# A nanobody interface on a staphylococcal DUF2922 protein

## The starting design

The starting design was a 119-residue nanobody, modelled with all three CDR loops against a helix and neighbouring strands and loops of a DUF2922 domain-containing protein from Staphylococcus. All structures and binding outcomes described here were computed, and none was measured. Residues are numbered sequentially along each chain, not by an antibody scheme.

Target sequence: MNTKTLEITFENTLQKPVKLQLPKLATSITRELVEIQADKIVKLNILNVNGTPISKVTSAQVIDRNITVLF

Starting nanobody: QVQLQESGGGLVQAGGSLRLSCAASGITIKNDIVAWYRQTPGKQRERIAIIFLNVLPNYVDSVKGRFTISRDDAKNTMYLQMNSLIPEDTAVYYCNLDVSTRDYDITFWGRGTQVTVSS

The predicted pose of the binder on its target:
Amino acid sequence: MNTKTLEITFENTLQKPVKLQLPKLATSITRELVEIQADKIVKLNILNVNGTPISKVTSAQVIDRNITVLF
Amino acid sequence: QVQLQESGGGLVQAGGSLRLSCAASGITIKNDIVAWYRQTPGKQRERIAIIFLNVLPNYVDSVKGRFTISRDDAKNTMYLQMNSLIPEDTAVYYCNLDVSTRDYDITFWGRGTQVTVSS
Repeated sequence: MNTKTLEITFENTLQKPVKLQLPKLATSITRELVEIQADKIVKLNILNVNGTPISKVTSAQVIDRNITVLF
Repeated sequence: QVQLQESGGGLVQAGGSLRLSCAASGITIKNDIVAWYRQTPGKQRERIAIIFLNVLPNYVDSVKGRFTISRDDAKNTMYLQMNSLIPEDTAVYYCNLDVSTRDYDITFWGRGTQVTVSS
């Protein structure tokens, strides 16, 4: 059962958004955990899309979807 | 006293596999950042694999598709599965634990385990 997705939005050095989605998140997520580790992702320059590094975290959210199949 | 202890290194033929383990004592791994580094003589230690948010792995290009980092918090242990090994993977491998809270930011290192890949 896939119930939760964490979505973190970063801004790259060209001031464009970069979104990171972590689907099938089974672990309880707190605000502090997301803030600390997203900051580490920025500082370690781990997300480098087309050679453009990220510069900051702008937002984060947990998306909880439930699907009811009618057919 | 926090200690990280690597195991599973050794000599292996090219094309072979090894599984490295890193057991933690003196601390319980919860939501901390886990990583593996390696170092060859004369070079600086290189991060090759890391897990963020318990589930988000990242790898350097040279090991991507061949190495898999994982963690087992119930056993207080992190792992590195190394497949399709090549002689260029010969190095000392270190586990790393990054413990960060709003109050402090501390890292711990293992003592390292040698991996030697022969042709």

CDR2 supplied most of the nonpolar contact: Phe52, Leu53, Leu56 and Asn58 covered a surface running from the target's Leu20 and Leu22 to its Ile41 and Ile46. The backbones of Asn31 in CDR1 and Leu53 hydrogen-bonded to target Gln37. In CDR3, Asp98 and Asp105 formed salt bridges with target Lys40. Each step was made on, and compared with, the best design so far, called the baseline.

## The surroundings of target Lys40

The first step was I33T + S100R + D105S. The nanobody's Ile33 had rested against target Gln37 and Lys40, Ser100 had grazed Ile36 and Lys40, and Asp105 had paired with that lysine. The combination was predicted to be severely damaging, and no reliable pose emerged. Removing an acid while adding a positive charge near Lys40 may have been unfavourable, although the substitutions were not separated.

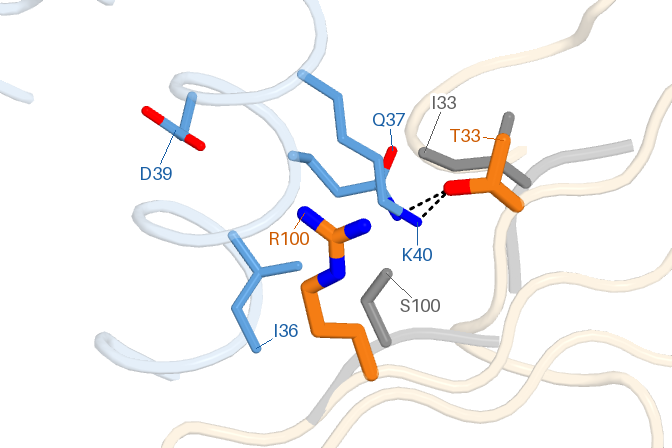
I33T and S100R near target Ile36, Gln37, Asp39 and Lys40, with old side chains in gray, new ones in orange and target residues in blue. Only one of the repeated predictions is pictured each time, with dashes for its possible hydrogen bonds; the discussion ignores those that don't recur across predictions.

F52L + D98G + S100G replaced a ring touching target Lys40, Ile41, Leu44 and Ile46, the other acid paired with Lys40, and the peripheral serine. This variant was predicted to bind worse. Leu52 reached only Ile41 and Ile46, Gly98 could form no salt bridge, and Arg102 lost its backbone hydrogen bond to target Glu32. The lost charge pair, reduced packing or a looser CDR3 could each have contributed.

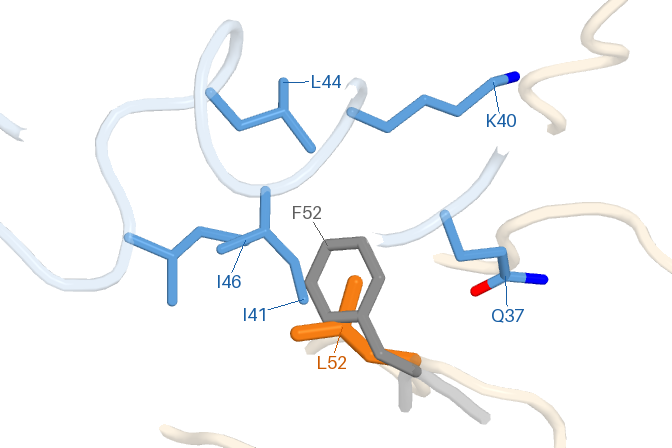
F52L beside target Lys40, Ile41, Leu44 and Ile46.

## The CDR3 tip, CDR1 and the edge of CDR2

R102H altered the CDR3 residue whose backbone bonded to target Glu32. The substitution was predicted to be tolerated, with no real gain. His102 lay against target Glu32, Glu35 and Ile36, and Leu53 and Val55 added contacts with target Leu6 and Leu22, while the Asp105 salt bridge disappeared. Gains and losses apparently balanced, and the starting design remained the baseline.

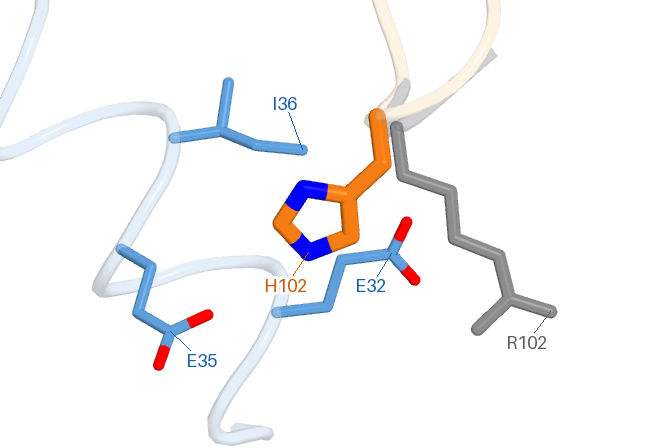
R102H with target Glu32, Glu35 and Ile36.

Next came N31G, at an asparagine that leaned on target Leu33 and bonded to Gln37 through its backbone. By the model, this design was more likely to bind, and it became the baseline. Gly31 kept the hydrogen bond, which needs no side chain. Leu53 now reached target Leu6 and Asn54 met Ile29, although Ile33 and Asp105 lost their interactions with Lys40. Removing bulk beside the helix plausibly let CDR2 settle further into the nonpolar surface.

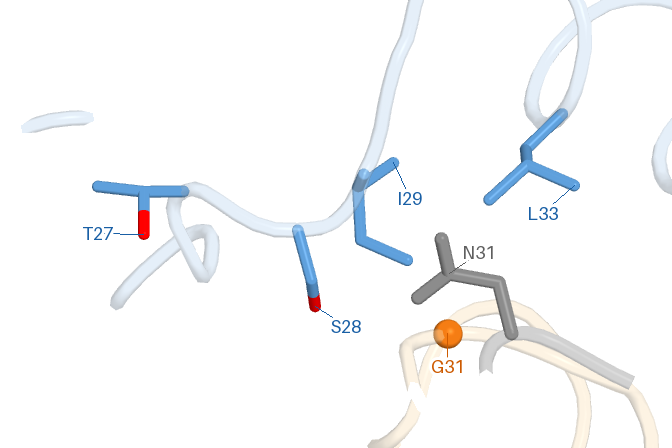
N31G near target Ser28, Ile29 and Leu33.

At the far end of CDR2, N58H replaced an asparagine lying against target Ile46. Predicted binding was essentially unchanged, so the substitution was not kept. Histidine made the same contact, suggesting that either polar side chain could cover this edge.

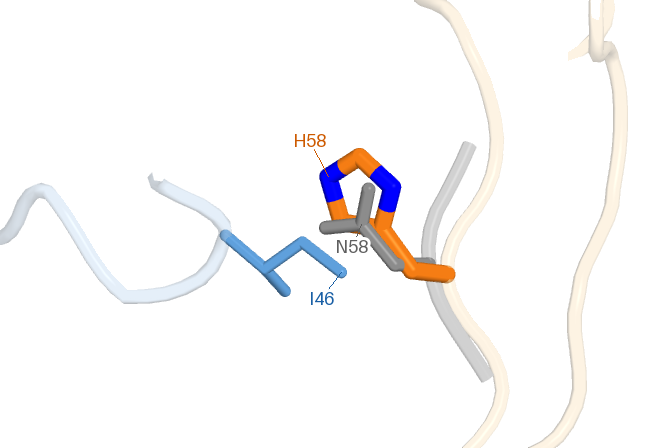
N58H beside target Ile46.

## CDR2 and the nonpolar surface

D32Q + F52Y + D98Y changed a CDR1 aspartate that only brushed target Leu33 and Gln37, the ring against Lys40, Ile41 and Ile46, and the acid paired with Lys40. The result was far less likely to bind, by the model, and could not be placed with confidence. Tyr98 removed the baseline's salt bridge to Lys40, and Tyr52 would have brought a hydroxyl toward nonpolar residues. Either could have been costly.

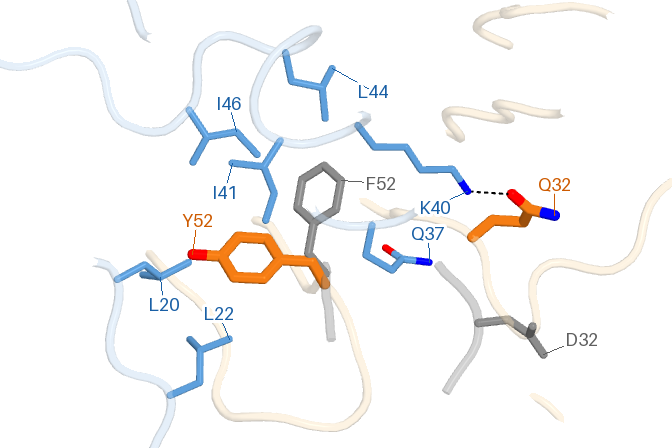
F52Y and D32Q with target Gln37, Lys40, Ile41 and Ile46.

In F52I + L56F + S100D, the same ring was replaced along with Leu56, which touched target Leu20 and Leu22, and the lightly engaged Ser100. The set was predicted to be damaging. Yet Ile52 added target Gln37, Phe56 extended to Ile41, Ile46 and Leu47, and Asp100 formed a salt bridge with Lys40. Leu53 did lose target Leu6, but the contacts offered no clear explanation.

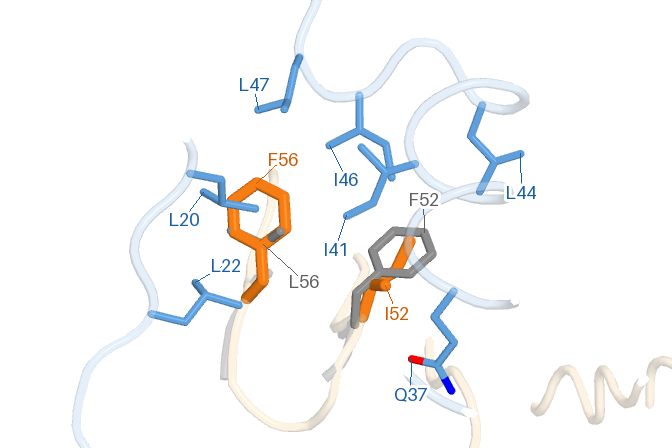
F52I and L56F among target Leu20, Leu22, Ile41, Ile46 and Leu47.

G31L + L53I + N54L involved the glycine bonded to target Gln37, the asparagine on Ile29, and the leucine that touched Leu6, Leu22, Val34 and Gln37. Binding was predicted to be much worse. Leu31 and Ile53 both lay against target Leu33, position 53 lost its hydrogen bond, and Leu54 took over much of its former site. Leu56 also left target Leu20 and Leu22. CDR2 appeared to have shifted, perhaps because of bulk at position 31 or altered shape within the loop.

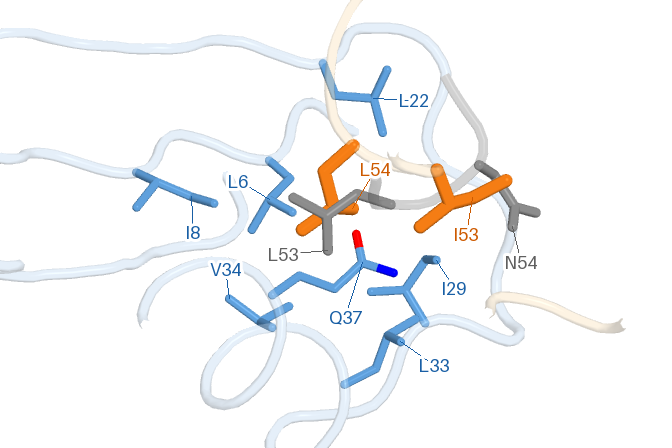
L53I and N54L near target Leu6, Leu22, Leu33, Val34 and Gln37.

## The margins of the paratope

S100P was then tested alone, at the serine skimming target Ile36 and Lys40. It was predicted to be strongly damaging. Pro100 contacted Ile36, and salt bridges formed from Arg102 to target Glu32 and from Asp105 to Lys40. However, Leu53 lost target Leu6, Asn54 lost Ile29, and the Arg102 backbone bond broke. Proline restricts the backbone and may have reshaped CDR3 enough to disturb the seating of CDR2.

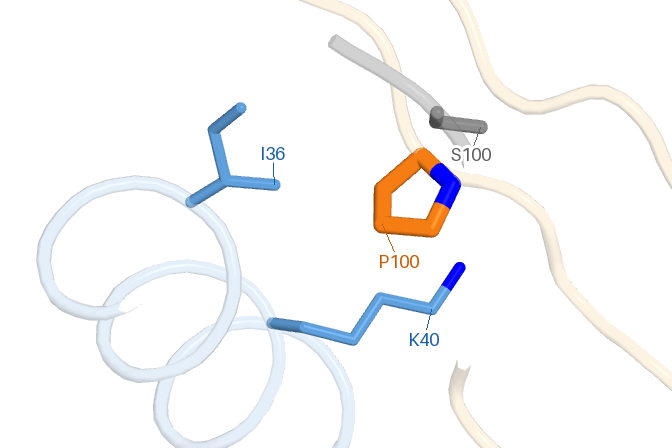
S100P with target Ile36 and Lys40.

I50P affected the base of CDR2, where isoleucine made only glancing contact with target Leu44. The model rated this variant much less likely to bind and gave no dependable pose. Position 50 normally lies in a nanobody β-strand, so proline, which lacks an amide hydrogen, probably weakened the support for the loop.

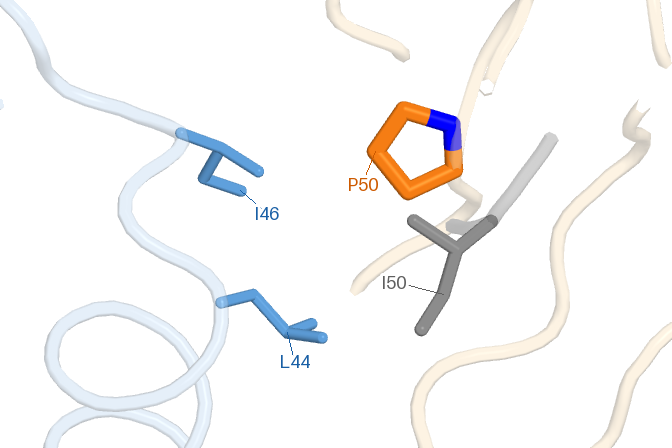
I50P near target Leu44 and Ile46.

With T101V, a threonine on the fringe of target Glu32 and Ile36 exchanged its hydroxyl for a methyl group. Worse binding was predicted. Val101 only grazed Ile36, and Leu53 lost target Leu6. A polar group may suit this exposed position near a glutamate, though such faint contacts left the reason uncertain.

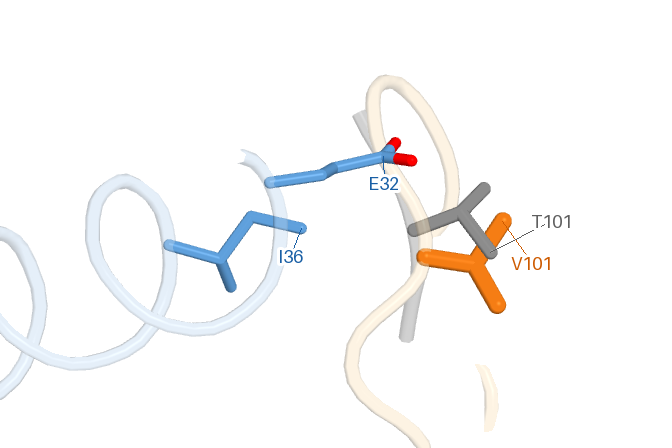
T101V beside target Glu32 and Ile36.

## The groove between helix and strands

L53Y replaced the leucine lodged among target Leu6, Leu22, Val34 and Gln37. This single substitution was predicted to be highly damaging, leaving no credible pose. A long, rigid ring with a polar tip was probably a poor fit for this aliphatic pocket.

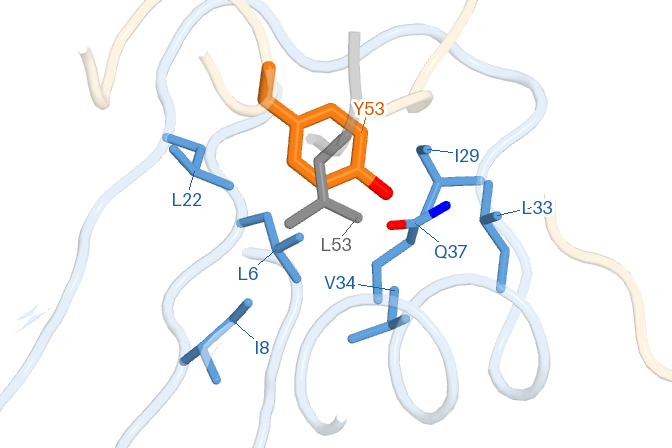
L53Y among target Leu6, Ile8, Leu22, Val34 and Gln37.

The following step, G31A + I33V + R102S, changed two CDR1 residues touching target Gln37 and an arginine that bonded to Glu32 and formed a salt bridge with Glu35. It was predicted to bind far worse. Ala31 touched target Leu33, Val33 added Lys40, and Ser102 kept the backbone bond but not the salt bridge. The CDR2 contacts with target Leu6 and Ile29 that had arrived with glycine vanished. Even a methyl group at position 31 may therefore have been obstructive, although its effect was not isolated.

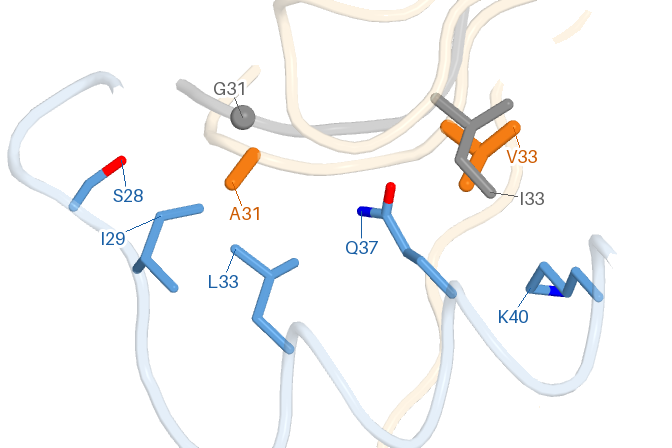
G31A and I33V with target Leu33, Gln37 and Lys40.

N54Y + V55F + T101Y put aromatic rings in place of residues touching target Ile29, touching Leu22, and brushing Glu32 and Ile36, respectively. The model judged binding less likely. Tyr54 added target Leu33, but Phe55 left Leu22 and scarcely reached Lys24. Tyr101 found no stable partner, and the Arg102 backbone bond was lost. The added bulk seemed largely to miss the target.

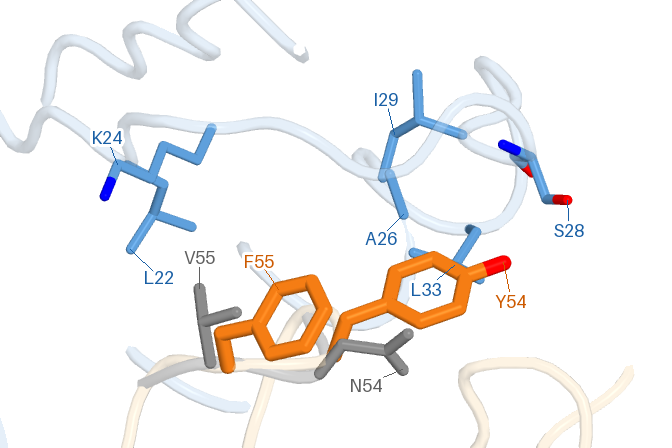
N54Y and V55F near target Leu22, Lys24, Ile29 and Leu33.

D32N + F52L + L56F revisited the aspartate at the margin of target Leu33 and Gln37, the ring on Lys40, Ile41 and Ile46, and the leucine on Leu20 and Leu22. The combination was predicted to be advantageous and became the baseline. Asn32 remained peripheral and Leu52 kept only Ile41, while Phe56 spanned target Leu20, Leu22, Ile41, Ile46 and Leu47. Leu53 traded target Leu6 for Ile8, and Ile33 and Asp105 regained Lys40. A smaller residue at 52 may have complemented the ring at 56. Both substitutions had appeared separately in poorer combinations, however, and the neutralised charge at 32 could also have mattered.

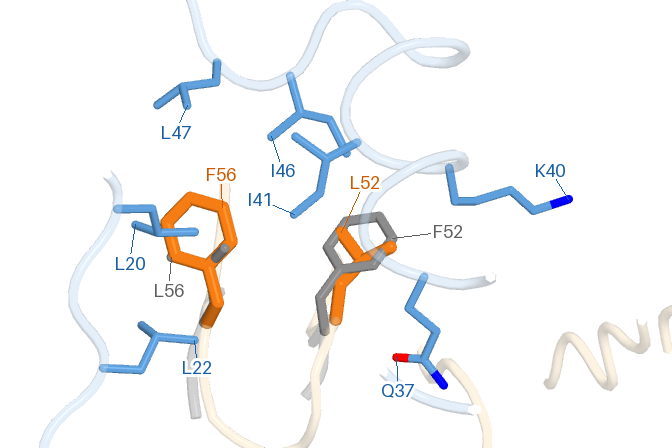
L56F and F52L with target Leu20, Leu22, Ile41, Ile46 and Leu47.

L53I + V55N + T101L altered the leucine now set among target Ile8, Leu22, Val34, Gln37 and Ile41, the valine on Leu22, and the threonine near Ile36. Predicted binding was far worse. Ile53 moved toward target Ile29 and Leu33, Asn55 made no lasting contact, and Leu101 stayed marginal. Phe56 lost target Ile41 and Ile46, and Gly31 lost its hydrogen bond. As in the earlier step containing L53I, position 53 withdrew from Leu22, suggesting that a β-branched side chain fitted poorly.

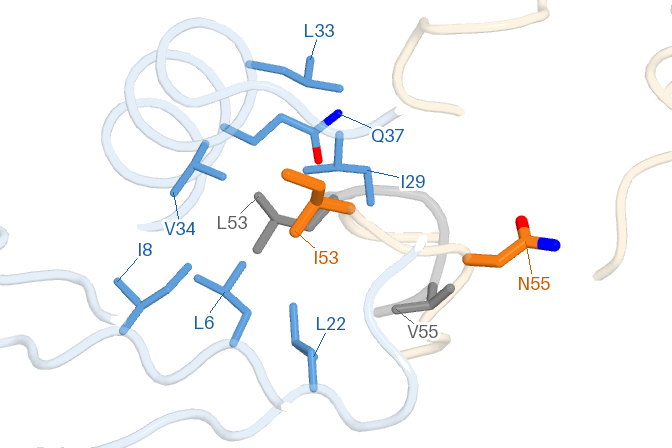
L53I and V55N near target Ile8, Leu22, Leu33, Val34 and Gln37.

## The resulting interface

The best design carried N31G + D32N + F52L + L56F. It was predicted to bind far better than the starting design, with moderate confidence in the modelled interface.

Final nanobody: QVQLQESGGGLVQAGGSLRLSCAASGITIKGNIVAWYRQTPGKQRERIAIILLNVFPNYVDSVKGRFTISRDDAKNTMYLQMNSLIPEDTAVYYCNLDVSTRDYDITFWGRGTQVTVSS

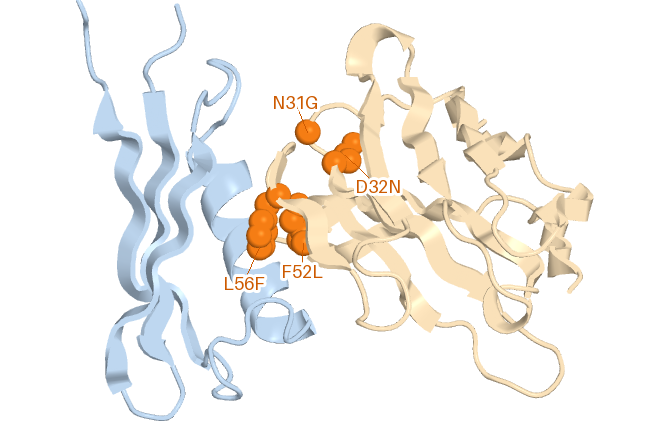
The final complex, with the target in pale blue, the nanobody in pale orange and side chains differing from the start as orange spheres.

## What the target favoured

The predictions favoured a nonpolar CDR2 seated between the target's helix and strands. Leucine at position 53 filled the pocket formed by target Ile8, Leu22, Val34 and Ile41, with Val55 also covering Leu22. Phe56 spanned the surface from target Leu20 to Leu47 and was favoured in combination with Leu52 and Asn32. Glycine was preferred at 31, and the backbones at 31 and 53 bonded to target Gln37. Asp98 and Asp105 supplied negative charge for target Lys40, with Ile33 alongside, while positions 58 and 102 tolerated histidine.

The predictions argued against tyrosine at 53, proline at 50 or 100, and valine at 101. Less directly, because they came in combinations, they disfavoured isoleucine at 53, side chains at 31, added aromatic bulk at 54, 55 and 101, and removal of either acid facing Lys40. Extra peripheral contacts brought no predicted benefit when CDR2 lost its seating.